Side-chain substitutions in a minibinder for a Nitrospira protein

The target is an AMIN domain-containing protein from an unclassified Nitrospira.

Target sequence: MHIRITCRRLLLFGLTALLLCTLGMAPHPSSEVHLWELLSAPSSPDQPQITRQPWVIRAQKIRLHQTILDMLRDPKLPVPSGIILDLTSDTSHEMVIDSKTPGALSTTIIQGHAQKVADSDIILVIKDRSIAGTIRMDTRVFRIQSTGDNEHLLVEINPEKLPPD

Starting binder sequence: MLEAEARRRVRRVRRDPDAALNVIELPNRNPRYRIYLIQPPSDGGILIVVIVNRRGRVVGLFEFPN

Here is the predicted structure of the unmutated complex.
């Protein structure tokens, strides 16, 4: 009786082992966290005054993920790894936190940089449910600011058009 | 908006750190920047955050609702 082991069975075992390796090595952890969600722009009558300034390249409403903000604000909670900052629909960066420091009037100061962007600065000032911040990625500059009612804008600016000090 | 007044208060504190009671420097570990918190003169409560670079140029100015 001849035992015939075909190349198909060897390929199937090889494919099964490769598939298990990829599944075991797949980076699907829920550690990818976004600090905010980019929202569709509101109608023109609802836009804040800041969006009409000459230094504004773009402005977009954002919704903060308050659980992530709470972890950043609270000095007793660990900072989650893998925090993603979504700057445009096409551009996102992982924040590397260099320091977290409590400040006056219950503020928390987060300073960091973008992973894989050596010439970057991230400064976030957190108070209660709000943030204010500046984000510089090479030559691009973004600001995050509260617009009241727990709403925030992410604004890209042209720093050459800012008024002089 | 209080932008011009906030800029004046930051300039005053940078010349004389003891001169203004309504401006608090926030802690900061990036030496390229300094961060100031400006308290309103009344209890009506908009807080202003000002971020300046090494040259004293304002690179961020933000109102916090209070």
């Amino acid at each position: 009786m001849h035992i015939r082991i075909t190349c198909r069975r060897l390929l199937l075992f090889g494919l099964t082992a490769l598939l298990l390796c990829t599944l075991g090595m797949a980076p699907h952890p829920s550690s990818e966290v976004h600090l905010w969600e980019l929202l569709s722009a509101p109608s023109s009558p609802d836009q804040p005054q800041i969006t009409r300034q000459p230094w504004v390249i773009r402005a977009q409403k954002i919704r903060l993920h308050q659980t992530i903000l709470d972890m950043l604000r609270d000095p007793k909670l660990p900072v989650p790894s893998g925090i993603i900052l979504d700057l445009t629909s096409d551009t996102s960066h992982e924040m590397v936190i260099d320091s977290k420091t409590p400040g006056a009037l219950s503020t928390t100061i987060i300073q960091g940089h973008a992973q894989k962007v050596a010439d970057s600065d991230i400064i976030l000032v957190i108070k209660d449910r709000s943030i204010a911040g500046t984000i510089r990625m090479d030559t691009r500059v973004f600001r995050i600011q509260s617009t009241g009612d727990n709403e925030h804008l992410l604004v890209e600016i042209n720093p050459e058009k800012l008024p002089p000090d | 908006m209080l932008e011009a007044e906030a800029r004046r208060r930051v300039r005053r504190v940078r010349r004389d750190p003891d001169a203004a009671l309504n401006v608090i420097e926030l802690p900061n570990r990036n030496p390229r920047y300094r961060i100031y918190l400006i308290q309103p003169p009344s209890d009506g409560g908009i807080l202003i955050v000002v971020i300046v670079n090494r040259r004293g140029r304002v690179v961020g100015l933000f109102e916090f609702p209070n």

All structures and outcomes here come from computational prediction, not from an assay.

The first variant carries L26V, R57K and V58F, all in binder loops. L26 rests on target G103, A104 and I109, while R57 and V58 hold the target's terminal D165. Against the starting design, predicted binding is judged worse. The shorter valine keeps only I109, and both the V58 backbone hydrogen bond and binder R7's salt bridge to D165 disappear. Either site could be responsible, and the start remains the running best.

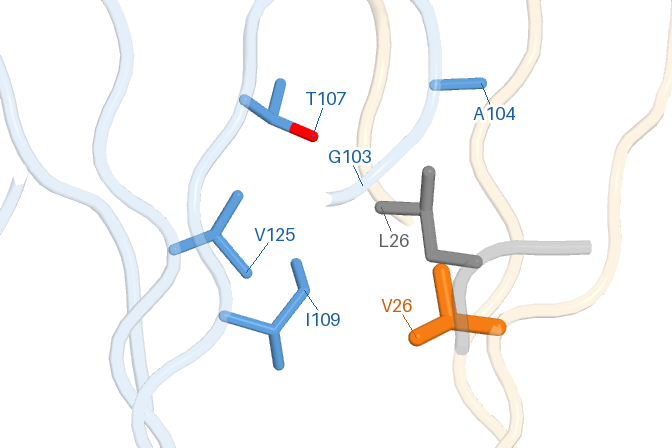
L26V beside target G103, A104 and I109, with the old side chain gray, the new one orange and target residues blue. These views use one predicted model apiece and draw its polar contacts as dashes; the text counts only contacts that most of the models share.

Next come R29N and L37F. Loop residue R29 touches target S99 and forms a backbone hydrogen bond to Q111, and L37, in strand 2, lies against target L105. With these substitutions, the binder is expected to grip more loosely than the running best. N29 makes no lasting contact, F37 moves to target A104, and binder P27 loses target G103 and I109, suggesting a loosened loop.

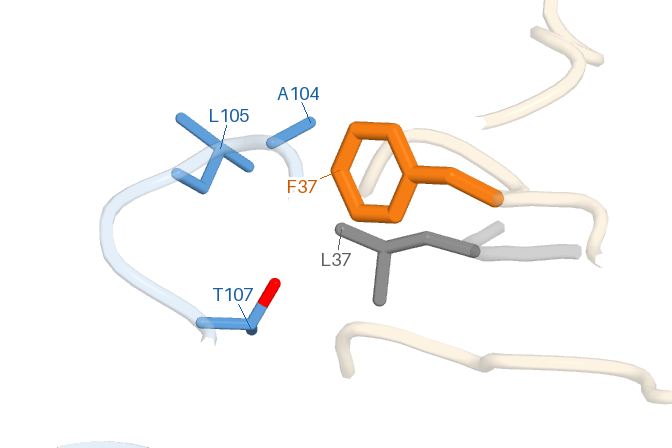
L37F near target A104, L105 and T107.

R14E, N28S and G56A follow. Helix residue R14 has no stable target contact, loop residue N28 hydrogen-bonds to target Q111, and G56 grazes target D165. The variant shows better predicted binding and becomes the running best. Serine keeps the hydrogen bond with less bulk, while binder V49 and I51 gain target A132 and G133. Closer seating may explain the gain, but no single substitution can be credited.

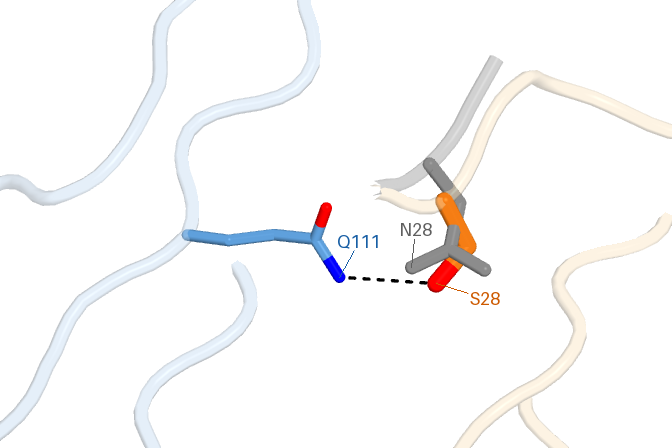
N28S beside target Q111.

Another variant combines I24T, L26R and P65D. I24, in strand 1, touches target A104, L26 covers the adjoining patch, and P65, in strand 4, meets target S146 and G148. Per the model, binding moves downward. The binder shifts, T24 loses contact, D65 only brushes target K127, and R26 hydrogen-bonds to target T101. Polar groups probably replace this nonpolar packing poorly.

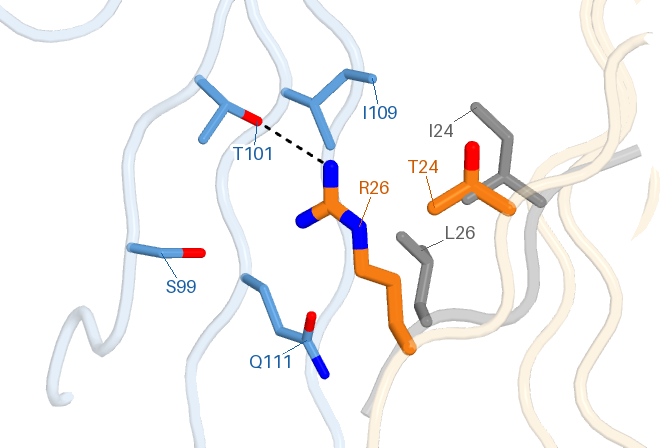
L26R and I24T near target T101, I109 and Q111, with the old binder overlaid on the new pose.

P27R, R29K and V59I alter the loop and strand 4. P27 rests on target T101, G103 and I109, R29 meets target S99 and Q111, and V59 forms a backbone hydrogen bond to target R143. The computed verdict is reduced binding. I59 keeps its bond and adds target V141, but the loop slides, taking K29 to target H113 and L26 away from G103 and A104. Proline's rigidity may help hold the loop in place.

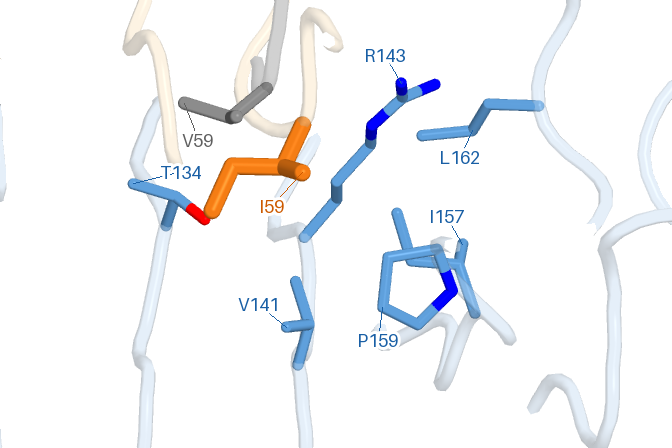
V59I among target T134, V141 and R143.

The next substitutions are E3W, P27V and R32H. Helix residue E3 skims target L162 and P163, P27 sits as before, and loop residue R32 forms a salt bridge with target D121. Predicted binding is judged worse. Tryptophan settles against L162 and P163, but the salt bridge is gone and the binder shifts. The loop slips again, consistent with a role for the proline.

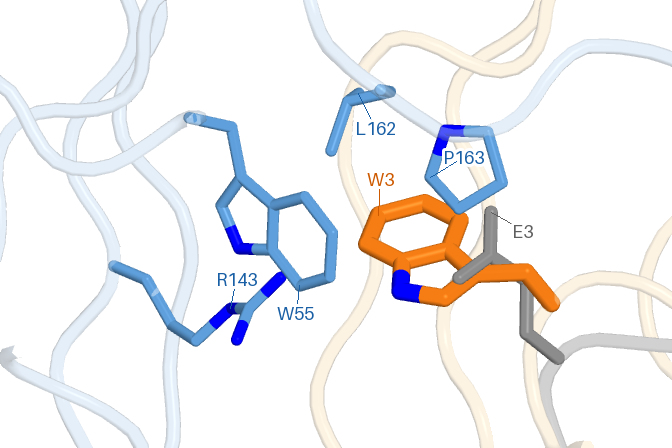
E3W near target W55, L162 and P163, with the old binder overlaid on the new pose.

S28M, R29E and V49I come together. S28 and the R29 backbone hydrogen-bond to target Q111, while V49, in strand 3, touches target V125 and A132. The modelled grip is looser than that of the running best. Methionine trades the hydrogen bond for packing against Q111 and I123, E29 loses target S99, and I49 loses A132. The added bulk may keep the surfaces from closing.

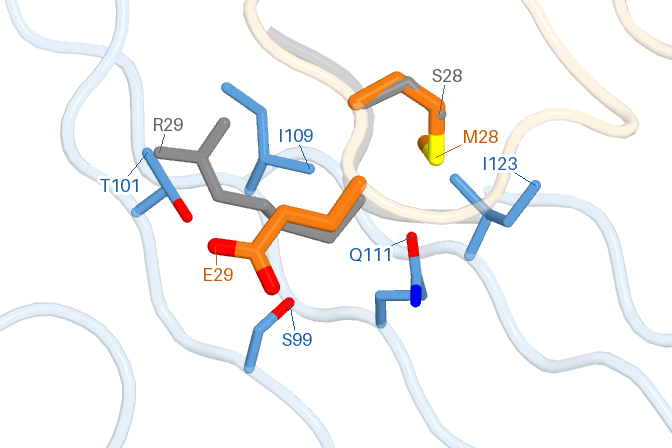
R29E and S28M near target S99, Q111 and I123.

L26Y is tried with F62H and F64H. L26 covers the patch around target G103. In strand 4, F62 lies across target A132, G133 and R143 to Q145, and F64 across V125, K127 and S130 to A132. The variant shows far poorer predicted binding. Y26 stays on its patch, but the binder shifts and both histidines nearly lose contact. Making both rings smaller and more polar probably removes much of the hydrophobic burial.

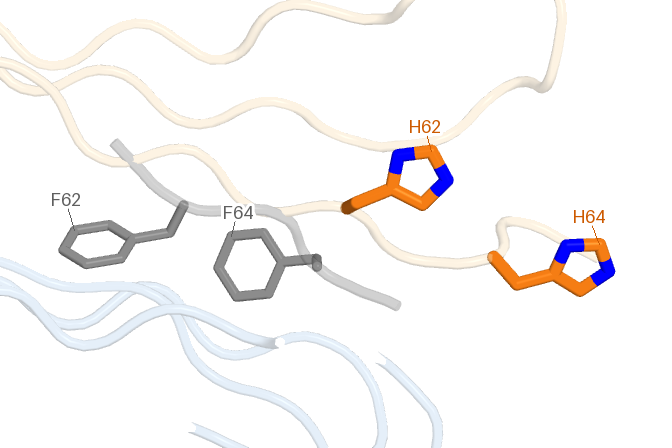
F62H and F64H, with the old binder overlaid on the new pose and no target residue near enough to draw.

E3D, R11Y and S28T affect the helix and loop. E3 lightly touches target W55 and R143, R11 grazes target D165, and S28 bonds to target Q111. Per the model, binding falls sharply. Yet D3 gains a salt bridge to R143, Y11 still grazes D165, and T28 keeps its hydrogen bond. Although binder R29 loses target S99, the contacts do not explain so large a drop.

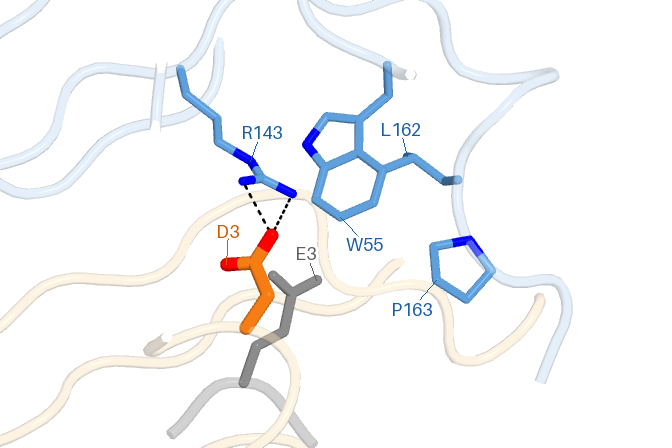
E3D near target W55 and R143.

In the S28L, I35T and P65S variant, the original serine bonds to target Q111, I35 of strand 2 skims target I109, I123 and V125, and P65 meets target S146 and G148. The predicted verdict is greatly reduced binding. Leucine packs against Q111 and I123 but cannot supply the hydrogen bond, while T35 and S65 make only slight contact. Placing a nonpolar group at a polar site and polar groups at packing sites is a plausible cause.

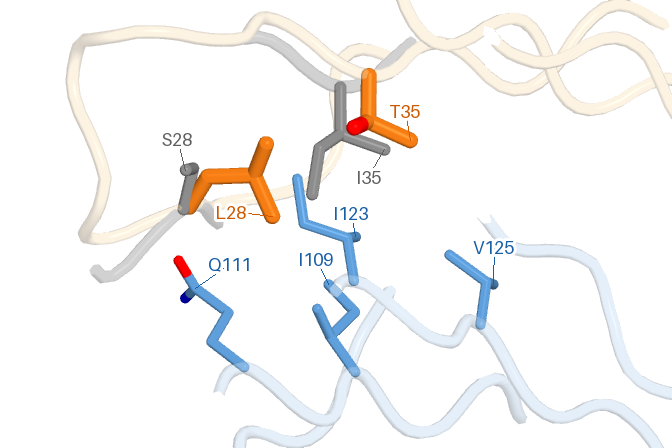
S28L and I35T near target I109, Q111, I123 and V125.

R55N and P65Y replace a loop arginine that grazes target D165 and the proline beside target S146 and G148. Predicted binding is judged about equivalent, so the running best stands. N55 loses contact, while tyrosine lies along target S146 to G148. Both positions may be tolerant, or their effects may cancel.

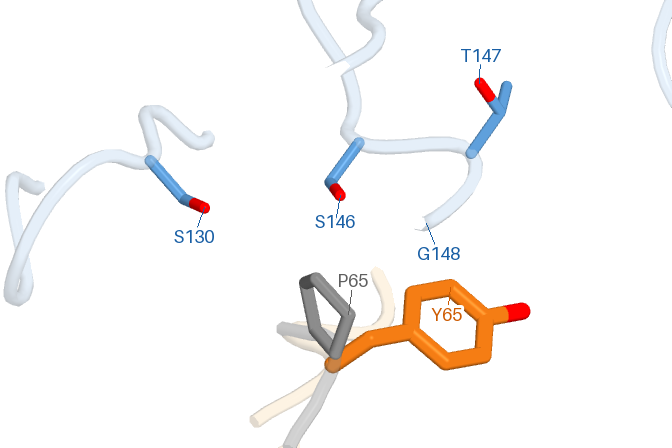
P65Y beside target S146, T147 and G148.

F62Y and E63L are neighbors in strand 4. F62 covers the surface around target A132 and G133, and E63 only brushes target S146. The binder is expected to hold the target more loosely. Tyrosine hydrogen-bonds to G133 and T134, but L63 makes no contact, and a shift pulls binder I24 and L26 off target A104. Losses in the distant loop apparently outweigh the new bonds.

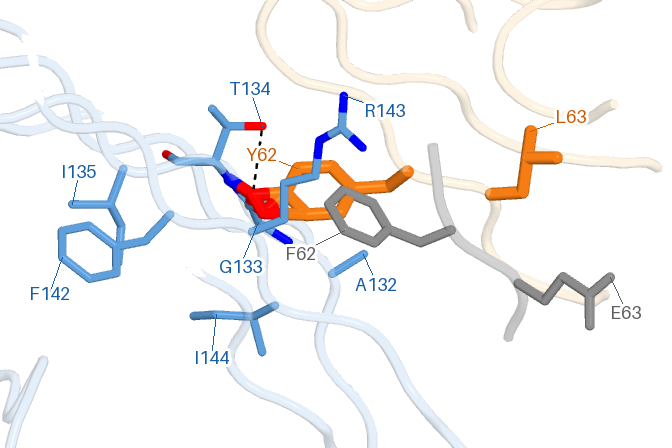
F62Y and E63L near target A132, G133 and T134.

R11Y returns with N30D and L61N. R11 grazes target D165, loop residue N30 hydrogen-bonds to target D121, and L61, in strand 4, skims target R143 and Q145. The variant shows much poorer computed binding. The binder adopts a different pose, with N61 bonded to the backbone of target P102, and Y11 and D30 out of contact. Repulsion between D30 and D121 may contribute.

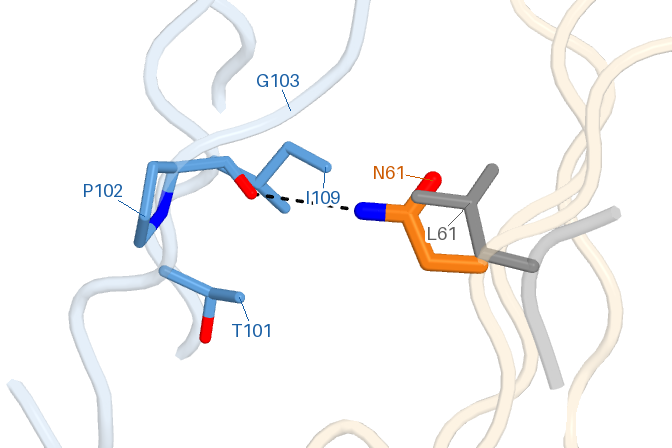
L61N near target T101, P102 and G103, with the old binder overlaid on the new pose.

R11M, V49F and I51Q alter the helix and strand 3. R11 lies near target D165, V49 touches target V125 and A132, and I51 touches target I123, G133 and T134. Modelled binding moves steeply downward. The binder shifts, and none of the new residues keeps a stable contact. A ring may be too large at 49, and an amide too polar at 51.

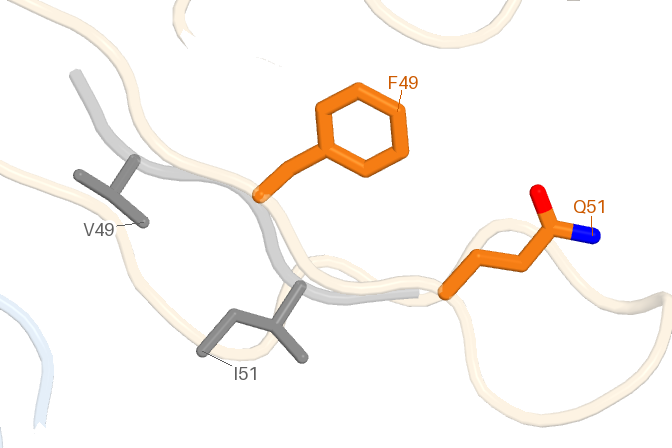
I51Q and V49F, with the old binder overlaid on the new pose and no target residue near enough to draw.

R57K is now paired with F64I. R57 hydrogen-bonds to the backbone of target P159 and, through its own backbone, to D165. F64 spreads across target V125, K127 and S130 to A132. The predicted verdict is improved binding, and this becomes the running best. Lysine bonds to the backbone of target P163 and lies against D165, while isoleucine keeps only S130 and I131. Binder Q39 and N66 gain target L105 and K127, so better seating may offset the smaller footprint. R57K also appeared in the weaker first variant, so it does not guarantee a gain.

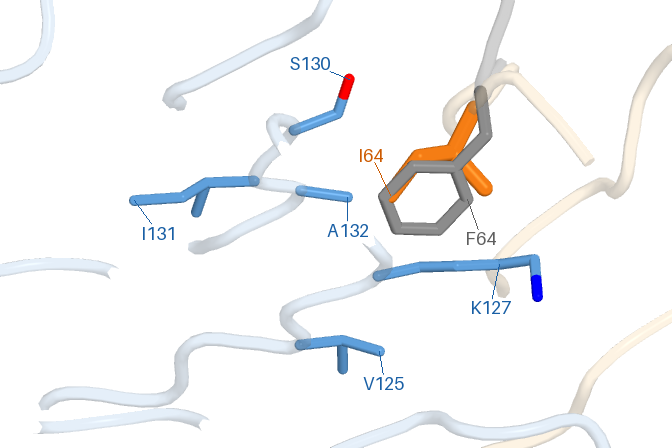
F64I near target K127, S130 and I131.

A56G, F62Y and E63I follow. A56 grazes target D165, F62 covers target A132, G133, R143 and Q145, and E63 brushes target S146. Predicted binding is judged better, and the variant becomes the running best. Tyrosine keeps the ring's packing, adds target I144, and hydrogen-bonds to T134 and the G133 backbone. G56 and I63 remain peripheral, and I64 moves to target K127. Unlike in the earlier F62Y variant, the binder stays in place, so any benefit from the hydroxyl seems to depend on the surrounding sequence.

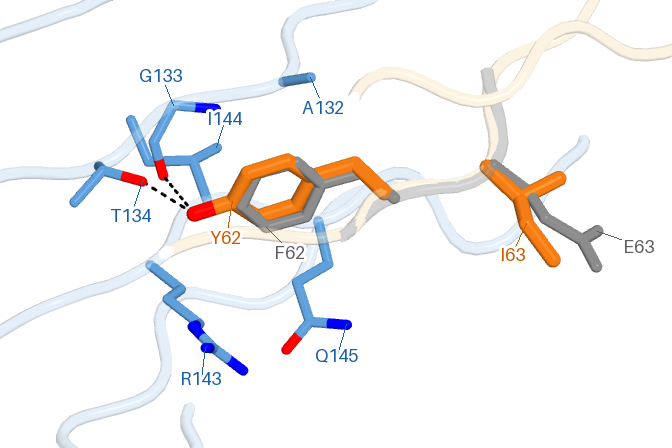
F62Y and E63I near target G133, T134 and I144.

K57R and I64F restore two starting residues. K57 bonds to the backbone of target P163, and I64 touches target K127. The expected grip is looser. Phenylalanine regains its broad footprint, but R57 only skims the target's tail, and binder I24 and Q39 lose target L105. The lysine and isoleucine pair is thus favored in both backgrounds, although its members' effects are not separated.

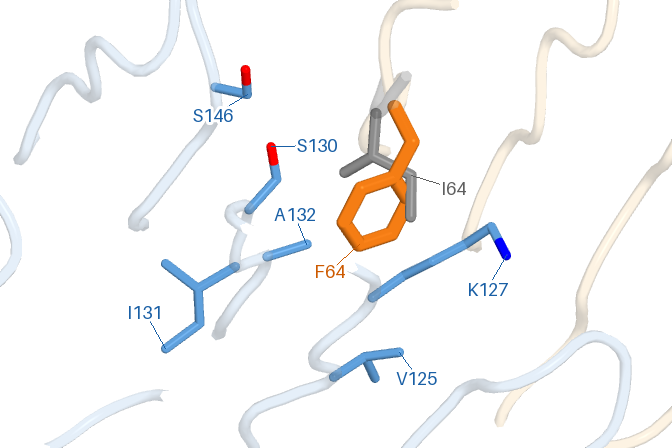
I64F near target V125, K127 and A132.

K57R is also tried with G60A and P65L. K57 holds target P163, while in strand 4, G60 skims target T134 and R143 and P65 skims target K127, S130 and S146. The variant shows far poorer predicted binding. R57 bonds to the backbone of target L162, A60 and L65 stay marginal, and binder Q39 and L47 lose target L105. Replacing glycine and proline may alter the strand's shape, but the contacts leave the size of the loss unexplained.

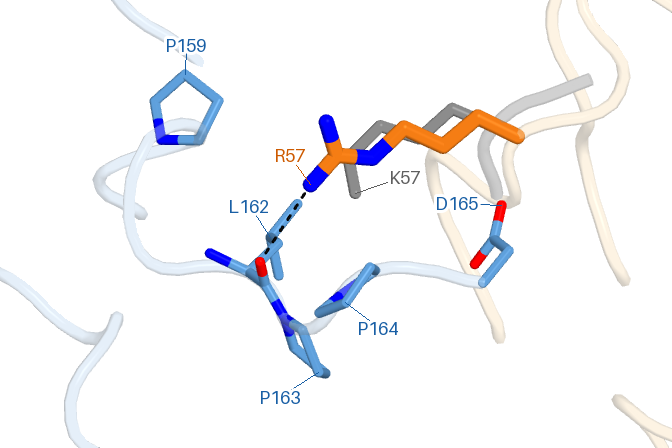
K57R near target L162, P163 and D165.

R29K, N30D and Y62H change the loop and strand 4. R29 meets target S99 and Q111, N30 hydrogen-bonds to target Q111 and D121, and Y62 bonds to target G133 and T134. Per the model, binding drops sharply. K29 and H62 preserve most of their contacts, whereas D30 loses both bonds and places a negative charge beside D121. That repulsion is the likeliest cause, and it fits the other N30D variant.

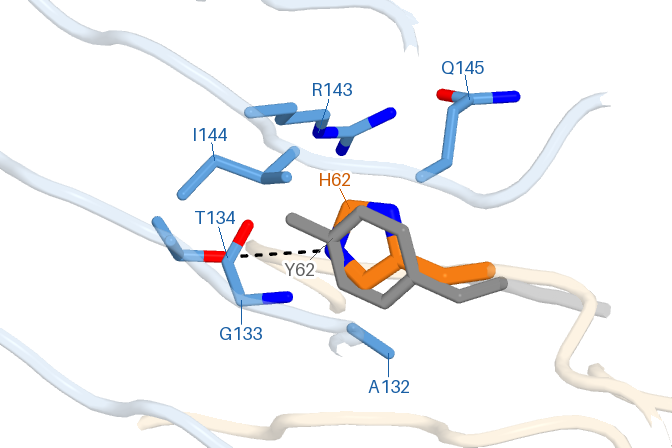
Y62H near target A132, G133 and T134.

The best design overall is the one reached with A56G, F62Y and E63I. It differs from the start by R14E, N28S, R57K, F62Y, E63I and F64I, and is predicted to bind far better, with a confidently modelled interface.

Final binder sequence: MLEAEARRRVRRVERDPDAALNVIELPSRNPRYRIYLIQPPSDGGILIVVIVNRRGKVVGLYIIPN

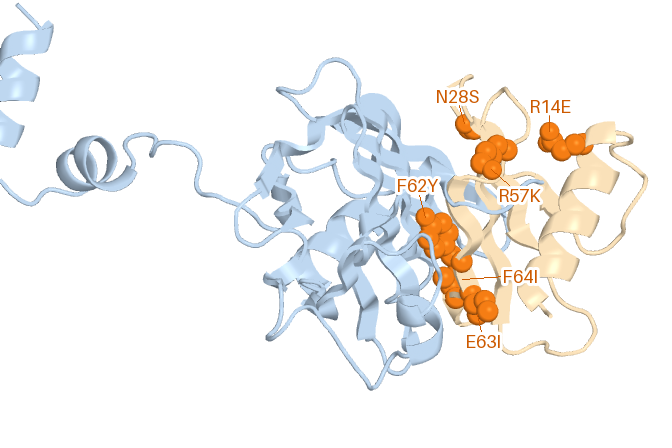
The final complex, with the target pale blue, the binder pale orange and side chains that differ from the start as orange spheres.

Against this target, the predictions favor nonpolar binder residues I24, L26 and P27 over the patch from target T101 to I109, with L37 and L47 against target L105. The adjoining loop needs polar partners for target Q111 and D121: a small serine at 28, R29, a neutral N30, a positive R32 and Y33. Compact aliphatic side chains at 49 and 51 suit target V125, A132 and I123. Tyrosine at 62, which both packs and hydrogen-bonds at target G133 and T134, is favored alongside I63, K57 and I64. Binder R7, K57 and V58 hold the target's tail, and the V59 backbone bonds to target R143.

The predictions disfavor a negative charge beside target D121, loss of P27, bulk at 28 or 49, and polar replacements in the nonpolar patches. Because every variant combines substitutions, these preferences are inferences. Throughout, new local contacts tend not to help when the rest of the binder slips out of place.